# Fitting a minibinder to a globin, change by change

The surface this binder covered on its target, a globin, ran from a short strand near the N-terminus, across helices bearing leucine, isoleucine and tyrosine side chains, to an arginine-rich loop. The binder was a small protein of 87 residues.

Target sequence: MSSETVTLYEAIGGDATVRALTRRFYELMDTLPEAARCRAIHPADLSGSEAKFYDYLTGYLGGPPVYVEKHGHPMLRRRHFVAPIGPAERDEWLLCFRRAMDETIENAKLREIIWAPVERLAFHMQNQEADNP

Starting binder: SEVSPEEVIEYMKENGLIGYDQVIAFYDDIIEAYKNDKGDVLVVFKVDEDMYMLVFYVKGIPTIYIVKAEKLKETVKEKLEEMEESQ

All structures and binding changes here came from a computational model, and none was measured. Each variant was built on the best design so far, and its changes were kept only if it came out ahead.

## Gly16Asp

Against the starting design, Gly16Asp was predicted to bind better. The starting binder could not be placed reliably on the globin, but with aspartate in this loop it settled into position, forming a salt bridge with the target's Arg78. A negative charge plausibly suited this run of arginines. The change was kept.

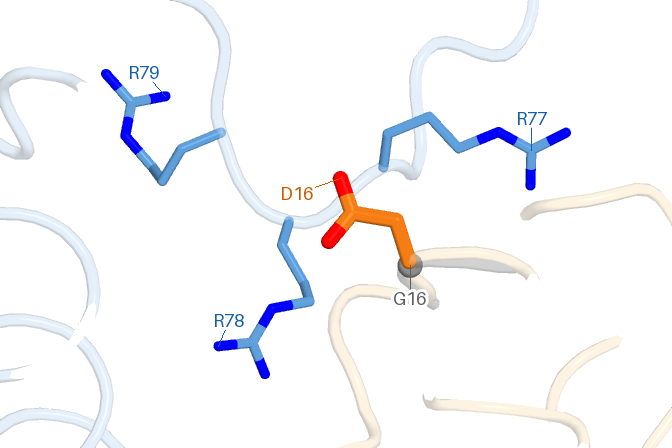
Gly16Asp, with the old binder laid onto the new pose, showing the old residue in gray, the new one in orange and target Arg77, Arg78 and Arg79 in blue. Throughout, dashed lines are the polar contacts of just the one model drawn; only those that persist from model to model count as bonds in the text.

## Asp16Leu/Gln22Ala/Gly60Arg

Asp16Leu/Gln22Ala/Gly60Arg lowered the predicted affinity relative to the best design so far. Leu16 gave up the salt bridge. Ala22, in the binder's second helix, still met the target's Pro117 but lost glutamine's hydrogen bonds to Tyr60 and the Ile113 backbone. The binder's Arg60 only grazed target His73. The missing polar contacts were a likely cost.

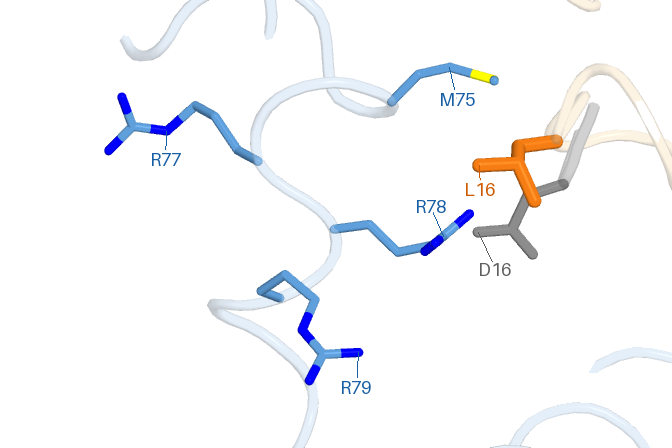
Asp16Leu beside target Met75, Arg77, Arg78 and Arg79.

## Leu17Gln/Asp21Val/Ala25Trp

Under Leu17Gln/Asp21Val/Ala25Trp, the modelled interface became far weaker, with no reliable placement. Leu17 had only brushed the target, whereas Asp21 had paired with its Arg120 and Ala25 had nestled against its Ala116 and Pro117. Tryptophan may have been too bulky for that spot, though no change was tested alone.

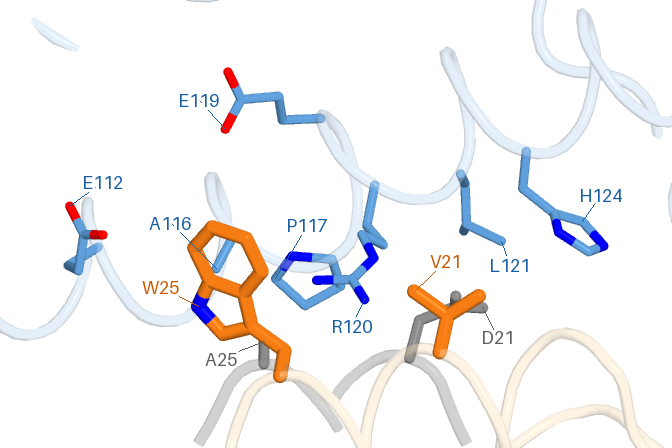
Asp21Val and Ala25Trp facing target Ala116, Pro117, Arg120 and Leu121.

## Ile24Lys/Pro62Gln

The computed effect of Ile24Lys/Pro62Gln was favorable, and both changes were kept. Lys24 lay against target Arg120, as isoleucine had. Gln62, in the binder's fourth strand, lightly touched target Tyr60 as well as Gly59. Elsewhere, binder Val47 traded contact with target Ile113 for a backbone hydrogen bond to Lys109. Removing proline may have relaxed the strand, but the contacts offered no clear explanation.

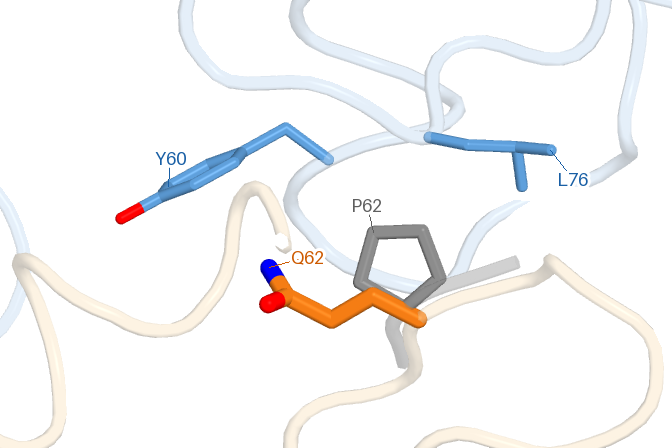
Pro62Gln near target Tyr60 and Leu76.

## Asp21Asn/Tyr57Met/Ile66Asn

Asp21Asn/Tyr57Met/Ile66Asn was predicted to bind far worse than the best design so far, and its position became uncertain. Asp21 had formed salt bridges with target Arg78 and Arg120, while Tyr57 was peripheral. Ile66, in the fourth strand, had bonded backbone to backbone with target Val6 and rested against Leu8 and Leu110. Polar asparagine was probably a poor partner for those leucines.

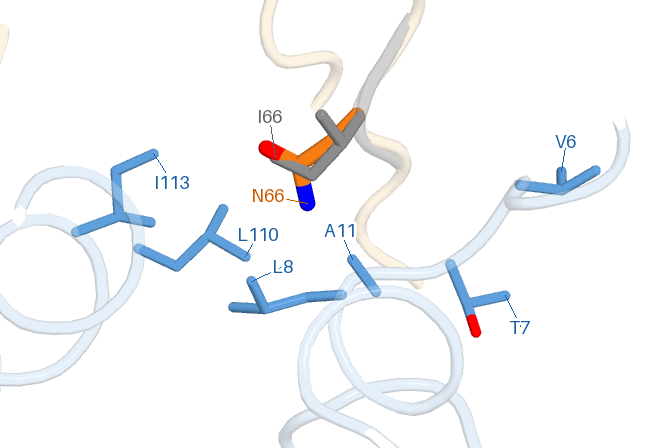
Ile66Asn, laid onto the earlier design's pose, near target Val6, Leu8 and Leu110.

## Ile18Lys/Phe26Leu/Met51Ser

Consider Ile18Lys/Phe26Leu/Met51Ser. Its predicted affinity fell sharply, and no dependable complex emerged. Ile18 had sat among the target's Tyr56, Tyr60, Leu76 and Arg77, Phe26 had covered its Ile113 and Ala116, and Met51 had met its Leu110. Adding a charge and shrinking the other side chains probably stripped away hydrophobic contact.

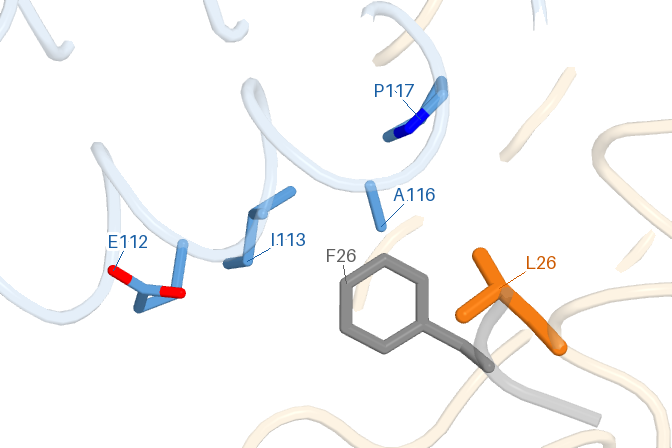
Phe26Leu beside target Glu112, Ile113, Ala116 and Pro117.

## Lys24Tyr/Phe26Val/Val47Ala

With Lys24Tyr/Phe26Val/Val47Ala, the predicted interface weakened and the binder shifted. Tyr24 hydrogen-bonded to target His124, Val26 met Pro117 in place of Ile113 and Ala116, and Ala47 touched Ile113 but lost the bond to Lys109. Binder Asp48 gained a salt bridge, while Ile18, Gln22 and Ala25 each gave up an earlier contact. The gains apparently did not make up for unseating the second helix.

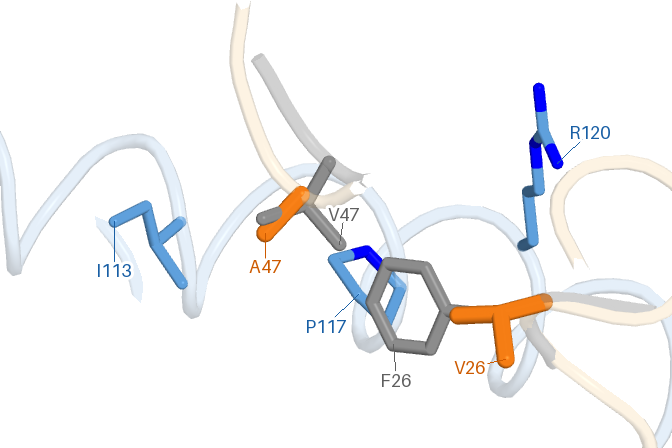
Phe26Val and Val47Ala, with the old binder laid onto the new pose, near target Ile113, Pro117 and Arg120.

## Asp21Trp/Phe26His/Ile66Lys

Asp21Trp/Phe26His/Ile66Lys was computed to be strongly unfavorable for binding, leaving no trustworthy pose. It removed Asp21's salt bridges, made the ring facing target Ile113 more polar, and put a charge where Ile66 had met target Leu8 and Leu110. Burying lysine is usually costly, but its share of the loss could not be separated.

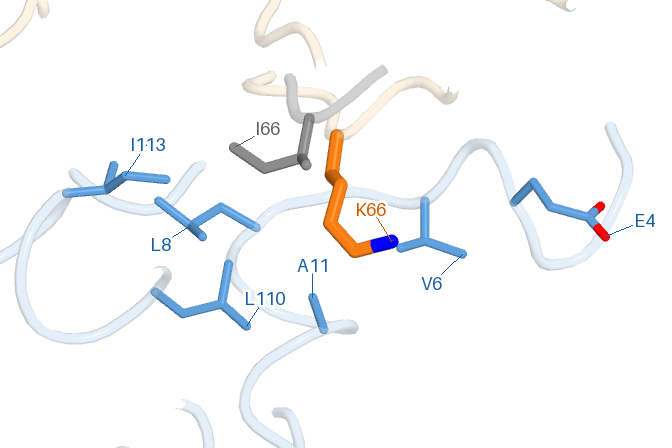
Ile66Lys among target Val6, Leu8, Leu110 and Ile113.

## Asp16Thr

Against the best design so far, Asp16Thr came out far worse in the prediction, with no settled placement. By this stage, Asp16 shared a backbone hydrogen bond with target Arg78 and a salt bridge with Arg79. Losing the charge probably mattered. Since the earlier Leu16 variant had still docked, threonine's branching near the backbone may also have disturbed the loop.

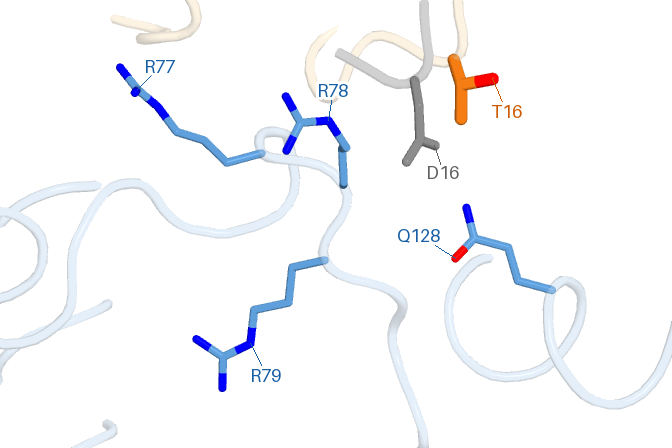
Asp16Thr near target Arg77, Arg78, Arg79 and Gln128.

## Val8Ile

Val8Ile lowered the expected affinity. Neither side chain, in the binder's first helix, made lasting contact with the target, so the interface did not explain the result.

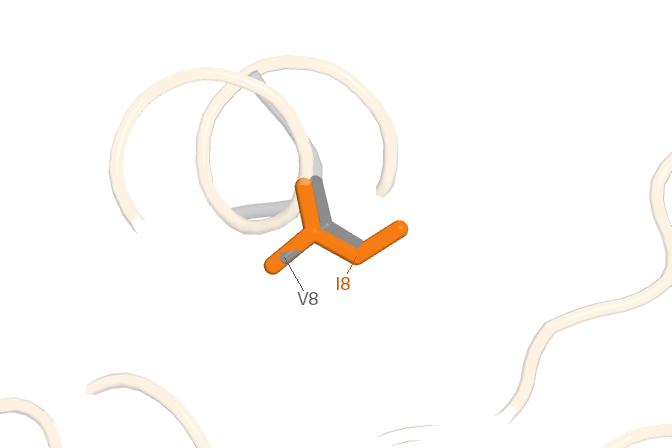
Val8Ile, with the old binder laid onto the new pose and no target residue close enough to draw.

## Leu17Phe/Met51Arg/Tyr65Arg

Under Leu17Phe/Met51Arg/Tyr65Arg, the interface was predicted to become much weaker, and the binder had no clear position. Leu17 had skimmed target Arg78, while the strand residues Met51 and Tyr65 had leaned on target Leu110 and Thr7, respectively. Arginine beside the nonpolar Leu110 was one plausible problem.

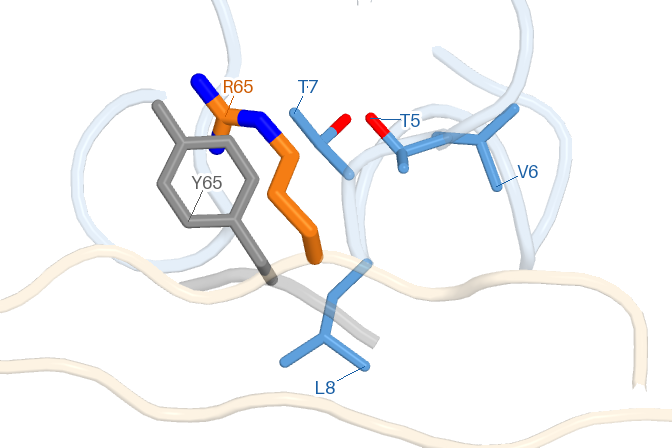
Tyr65Arg alongside target Thr5, Val6, Thr7 and Leu8.

## Ile18Glu/Gln87Asp

The modelled effect of Ile18Glu/Gln87Asp was highly unfavorable, and the complex became uncertain. Gln87, at the binder's tail, had no persistent target contact. Suspicion therefore fell on position 18, where a carboxylate replaced a hydrophobic group beside target Tyr56, Tyr60 and Leu76.

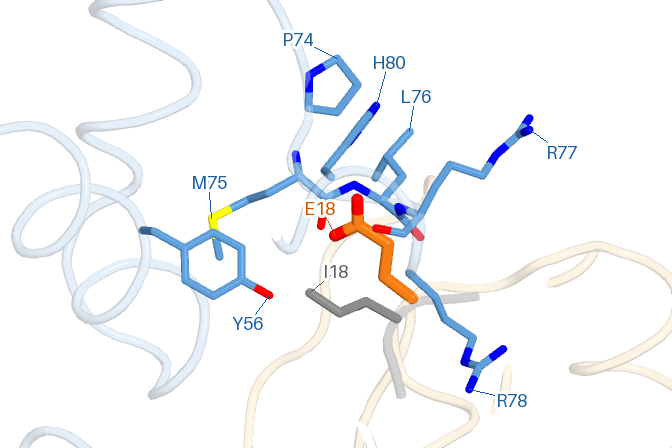
Ile18Glu, laid onto the earlier design's pose, near target Tyr56, Pro74, Leu76 and Arg77.

## Ile18Glu

Ile18Glu alone was predicted to bind far worse than the best design so far. It was enough to unsettle the pose without any change at the tail. Despite the target's nearby arginines, this site appeared to need a nonpolar side chain, unlike position 16 just along the binder.

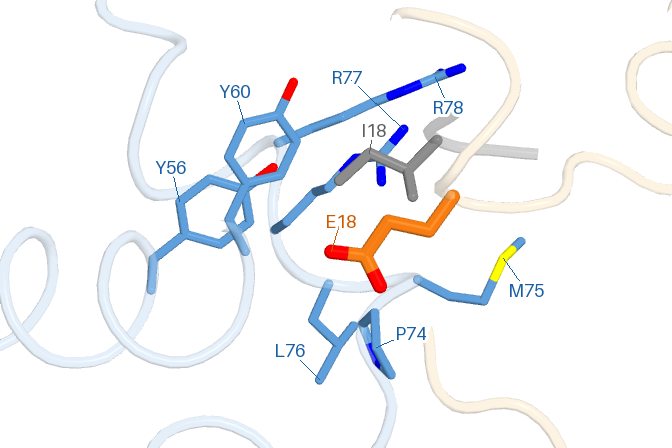
Ile18Glu among target Tyr56, Tyr60, Leu76 and Arg77.

## Met53Ile/Ile66Leu/Lys68Leu

Consider Met53Ile/Ile66Leu/Lys68Leu. Predicted affinity dropped steeply, and no reliable docking remained. Met53 had only brushed target Ile113 and Lys68 had no steady partner, leaving Ile66, against target Leu8 and Leu110, as the main contact altered. Side-chain shape may have mattered, but the contacts did not account for so large a loss.

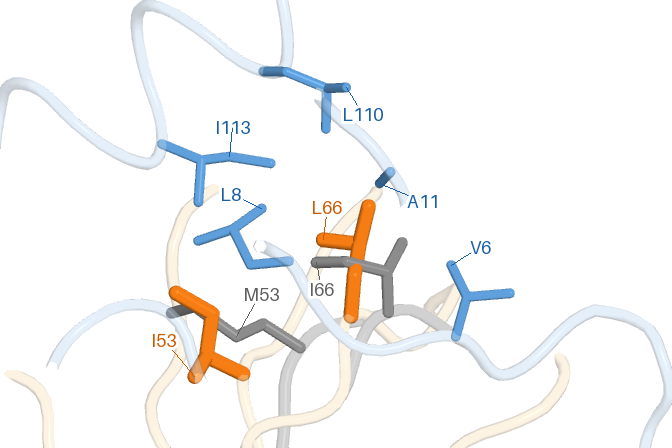
Ile66Leu and Met53Ile near target Val6, Leu8, Leu110 and Ile113.

## Asp16Gln/Asp21Arg

With Asp16Gln/Asp21Arg, the computed interface grew far weaker and lost its defined arrangement. The aspartates had formed salt bridges with the target, Asp16 to Arg79 and Asp21 to Arg78 and Arg120. Removing both and adding a positive charge likely turned attraction into repulsion.

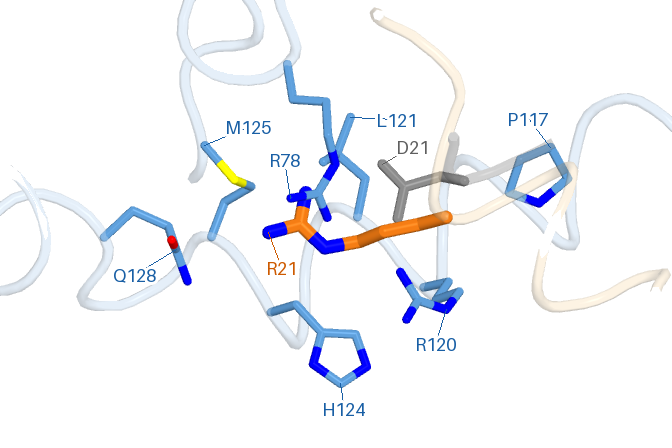
Asp21Arg, laid onto the earlier design's pose, near target Arg78, Arg120, Leu121 and His124.

## Ser1Gly/Gln22Met/Phe26His

Ser1Gly/Gln22Met/Phe26His was predicted to favor binding, and all three changes were carried forward. Met22 exchanged glutamine's hydrogen bonds for nonpolar contact with target Tyr60 and Ile113, while still meeting Pro117. His26 stayed against Ile113 and hydrogen-bonded to its backbone, perhaps taking over Gln22's role. Position 1 had no lasting contact either way.

Phe26His had also appeared in a much poorer variant, a reminder that a losing combination does not condemn each of its members.

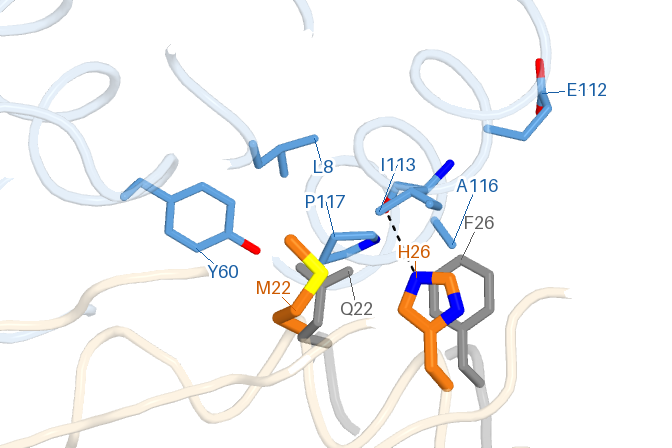
Gln22Met and Phe26His facing target Tyr60, Ile113, Ala116 and Pro117.

## Asp21His/Ala69Pro/Glu70Arg

Compared with the best design so far, Asp21His/Ala69Pro/Glu70Arg was predicted to bind better, and it was kept. His21 gave up salt bridges, by then to target Arg77 and Arg120, but its ring lay against Leu76, Pro117, Arg120, Leu121 and His124. In the binder's third helix, Arg70 made a new salt bridge with target Glu4, while Pro69 had no steady partner. The broader packing, the new charge pair or both could have supplied the gain.

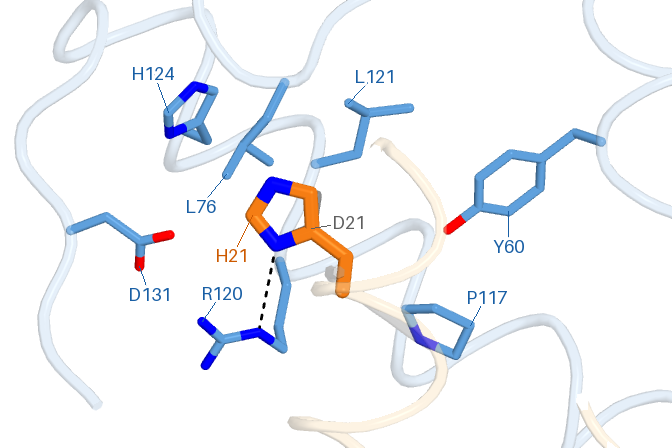
Asp21His among target Leu76, Pro117, Arg120, Leu121 and His124.

## Tyr20Phe/Asp48Asn/Ile66Leu

Tyr20Phe/Asp48Asn/Ile66Leu lowered the modelled affinity. Phe20 lost tyrosine's contact with target Leu76, and Asn48 lost the salt bridge to target Lys109. Leu66 kept its backbone bond to target Val6 and its contact with Leu8, but no longer reached Leu110. The binder's Lys13 and Asp16 also lost hydrogen bonds to the target loop. Each change looked conservative, yet together they seemed to loosen several parts of the interface.

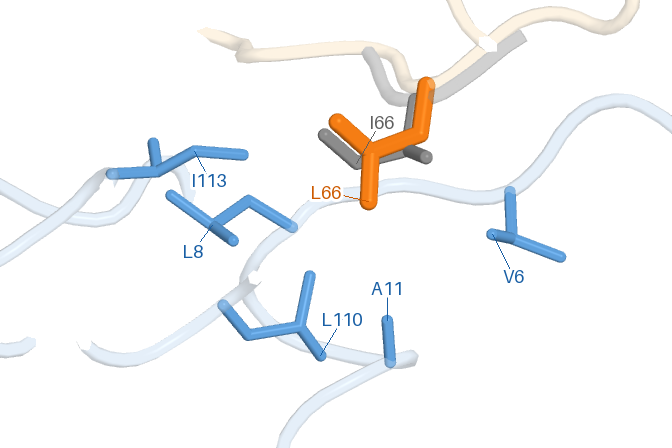
Ile66Leu beside target Val6, Leu8, Leu110 and Ile113.

## The final design

The best design overall carried Ser1Gly/Gly16Asp/Asp21His/Gln22Met/Ile24Lys/Phe26His/Pro62Gln/Ala69Pro/Glu70Arg. It was predicted to bind far better than the start, with a confidently modelled interface.

Final binder: GEVSPEEVIEYMKENDLIGYHMVKAHYDDIIEAYKNDKGDVLVVFKVDEDMYMLVFYVKGIQTIYIVKPRKLKETVKEKLEEMEESQ

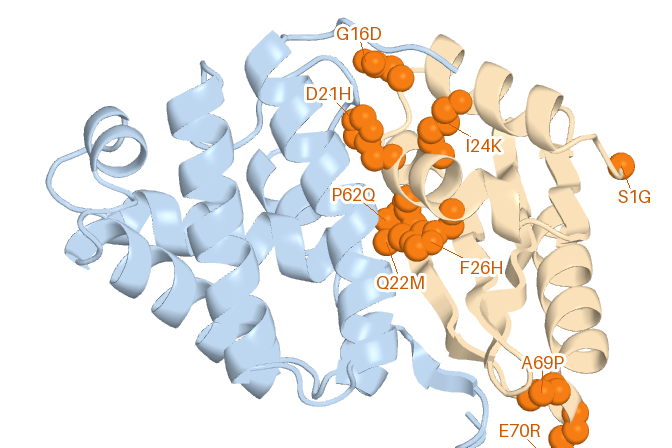
The whole final complex, with the target in pale blue, the binder in pale orange and side chains that differ from the start as orange spheres.

## What this globin wants from a binder

At the target's arginine-rich loop, the predictions favored aspartate at binder position 16, finally paired with target Arg77, and hydrophobic isoleucine at 18, against target Tyr56, Tyr60 and Pro74. These were the firmest lessons, because single changes tested both positions.

Along the target helix from Ile113 to His124, they favored the binder's His21, nonpolar Met22, small Ala25 and hydrogen-bonding His26. The binder's fourth strand paired with the target's N-terminal strand, with Ile66 reaching target Leu8 and Leu110, and Met51 from the third strand also covering Leu110. Salt bridges joined binder Asp48 to target Lys109 and binder Arg70 to target Glu4. These preferences rested on combined changes and were less certain.

The predictions argued against removing the charge at 16 or adding one at 18. More tentatively, they disfavored arginine at 21, bulk at 25, smaller aliphatic side chains at 26, and polar or charged residues at 51 and 66. At position 66, even leucine appeared only in variants predicted to bind worse.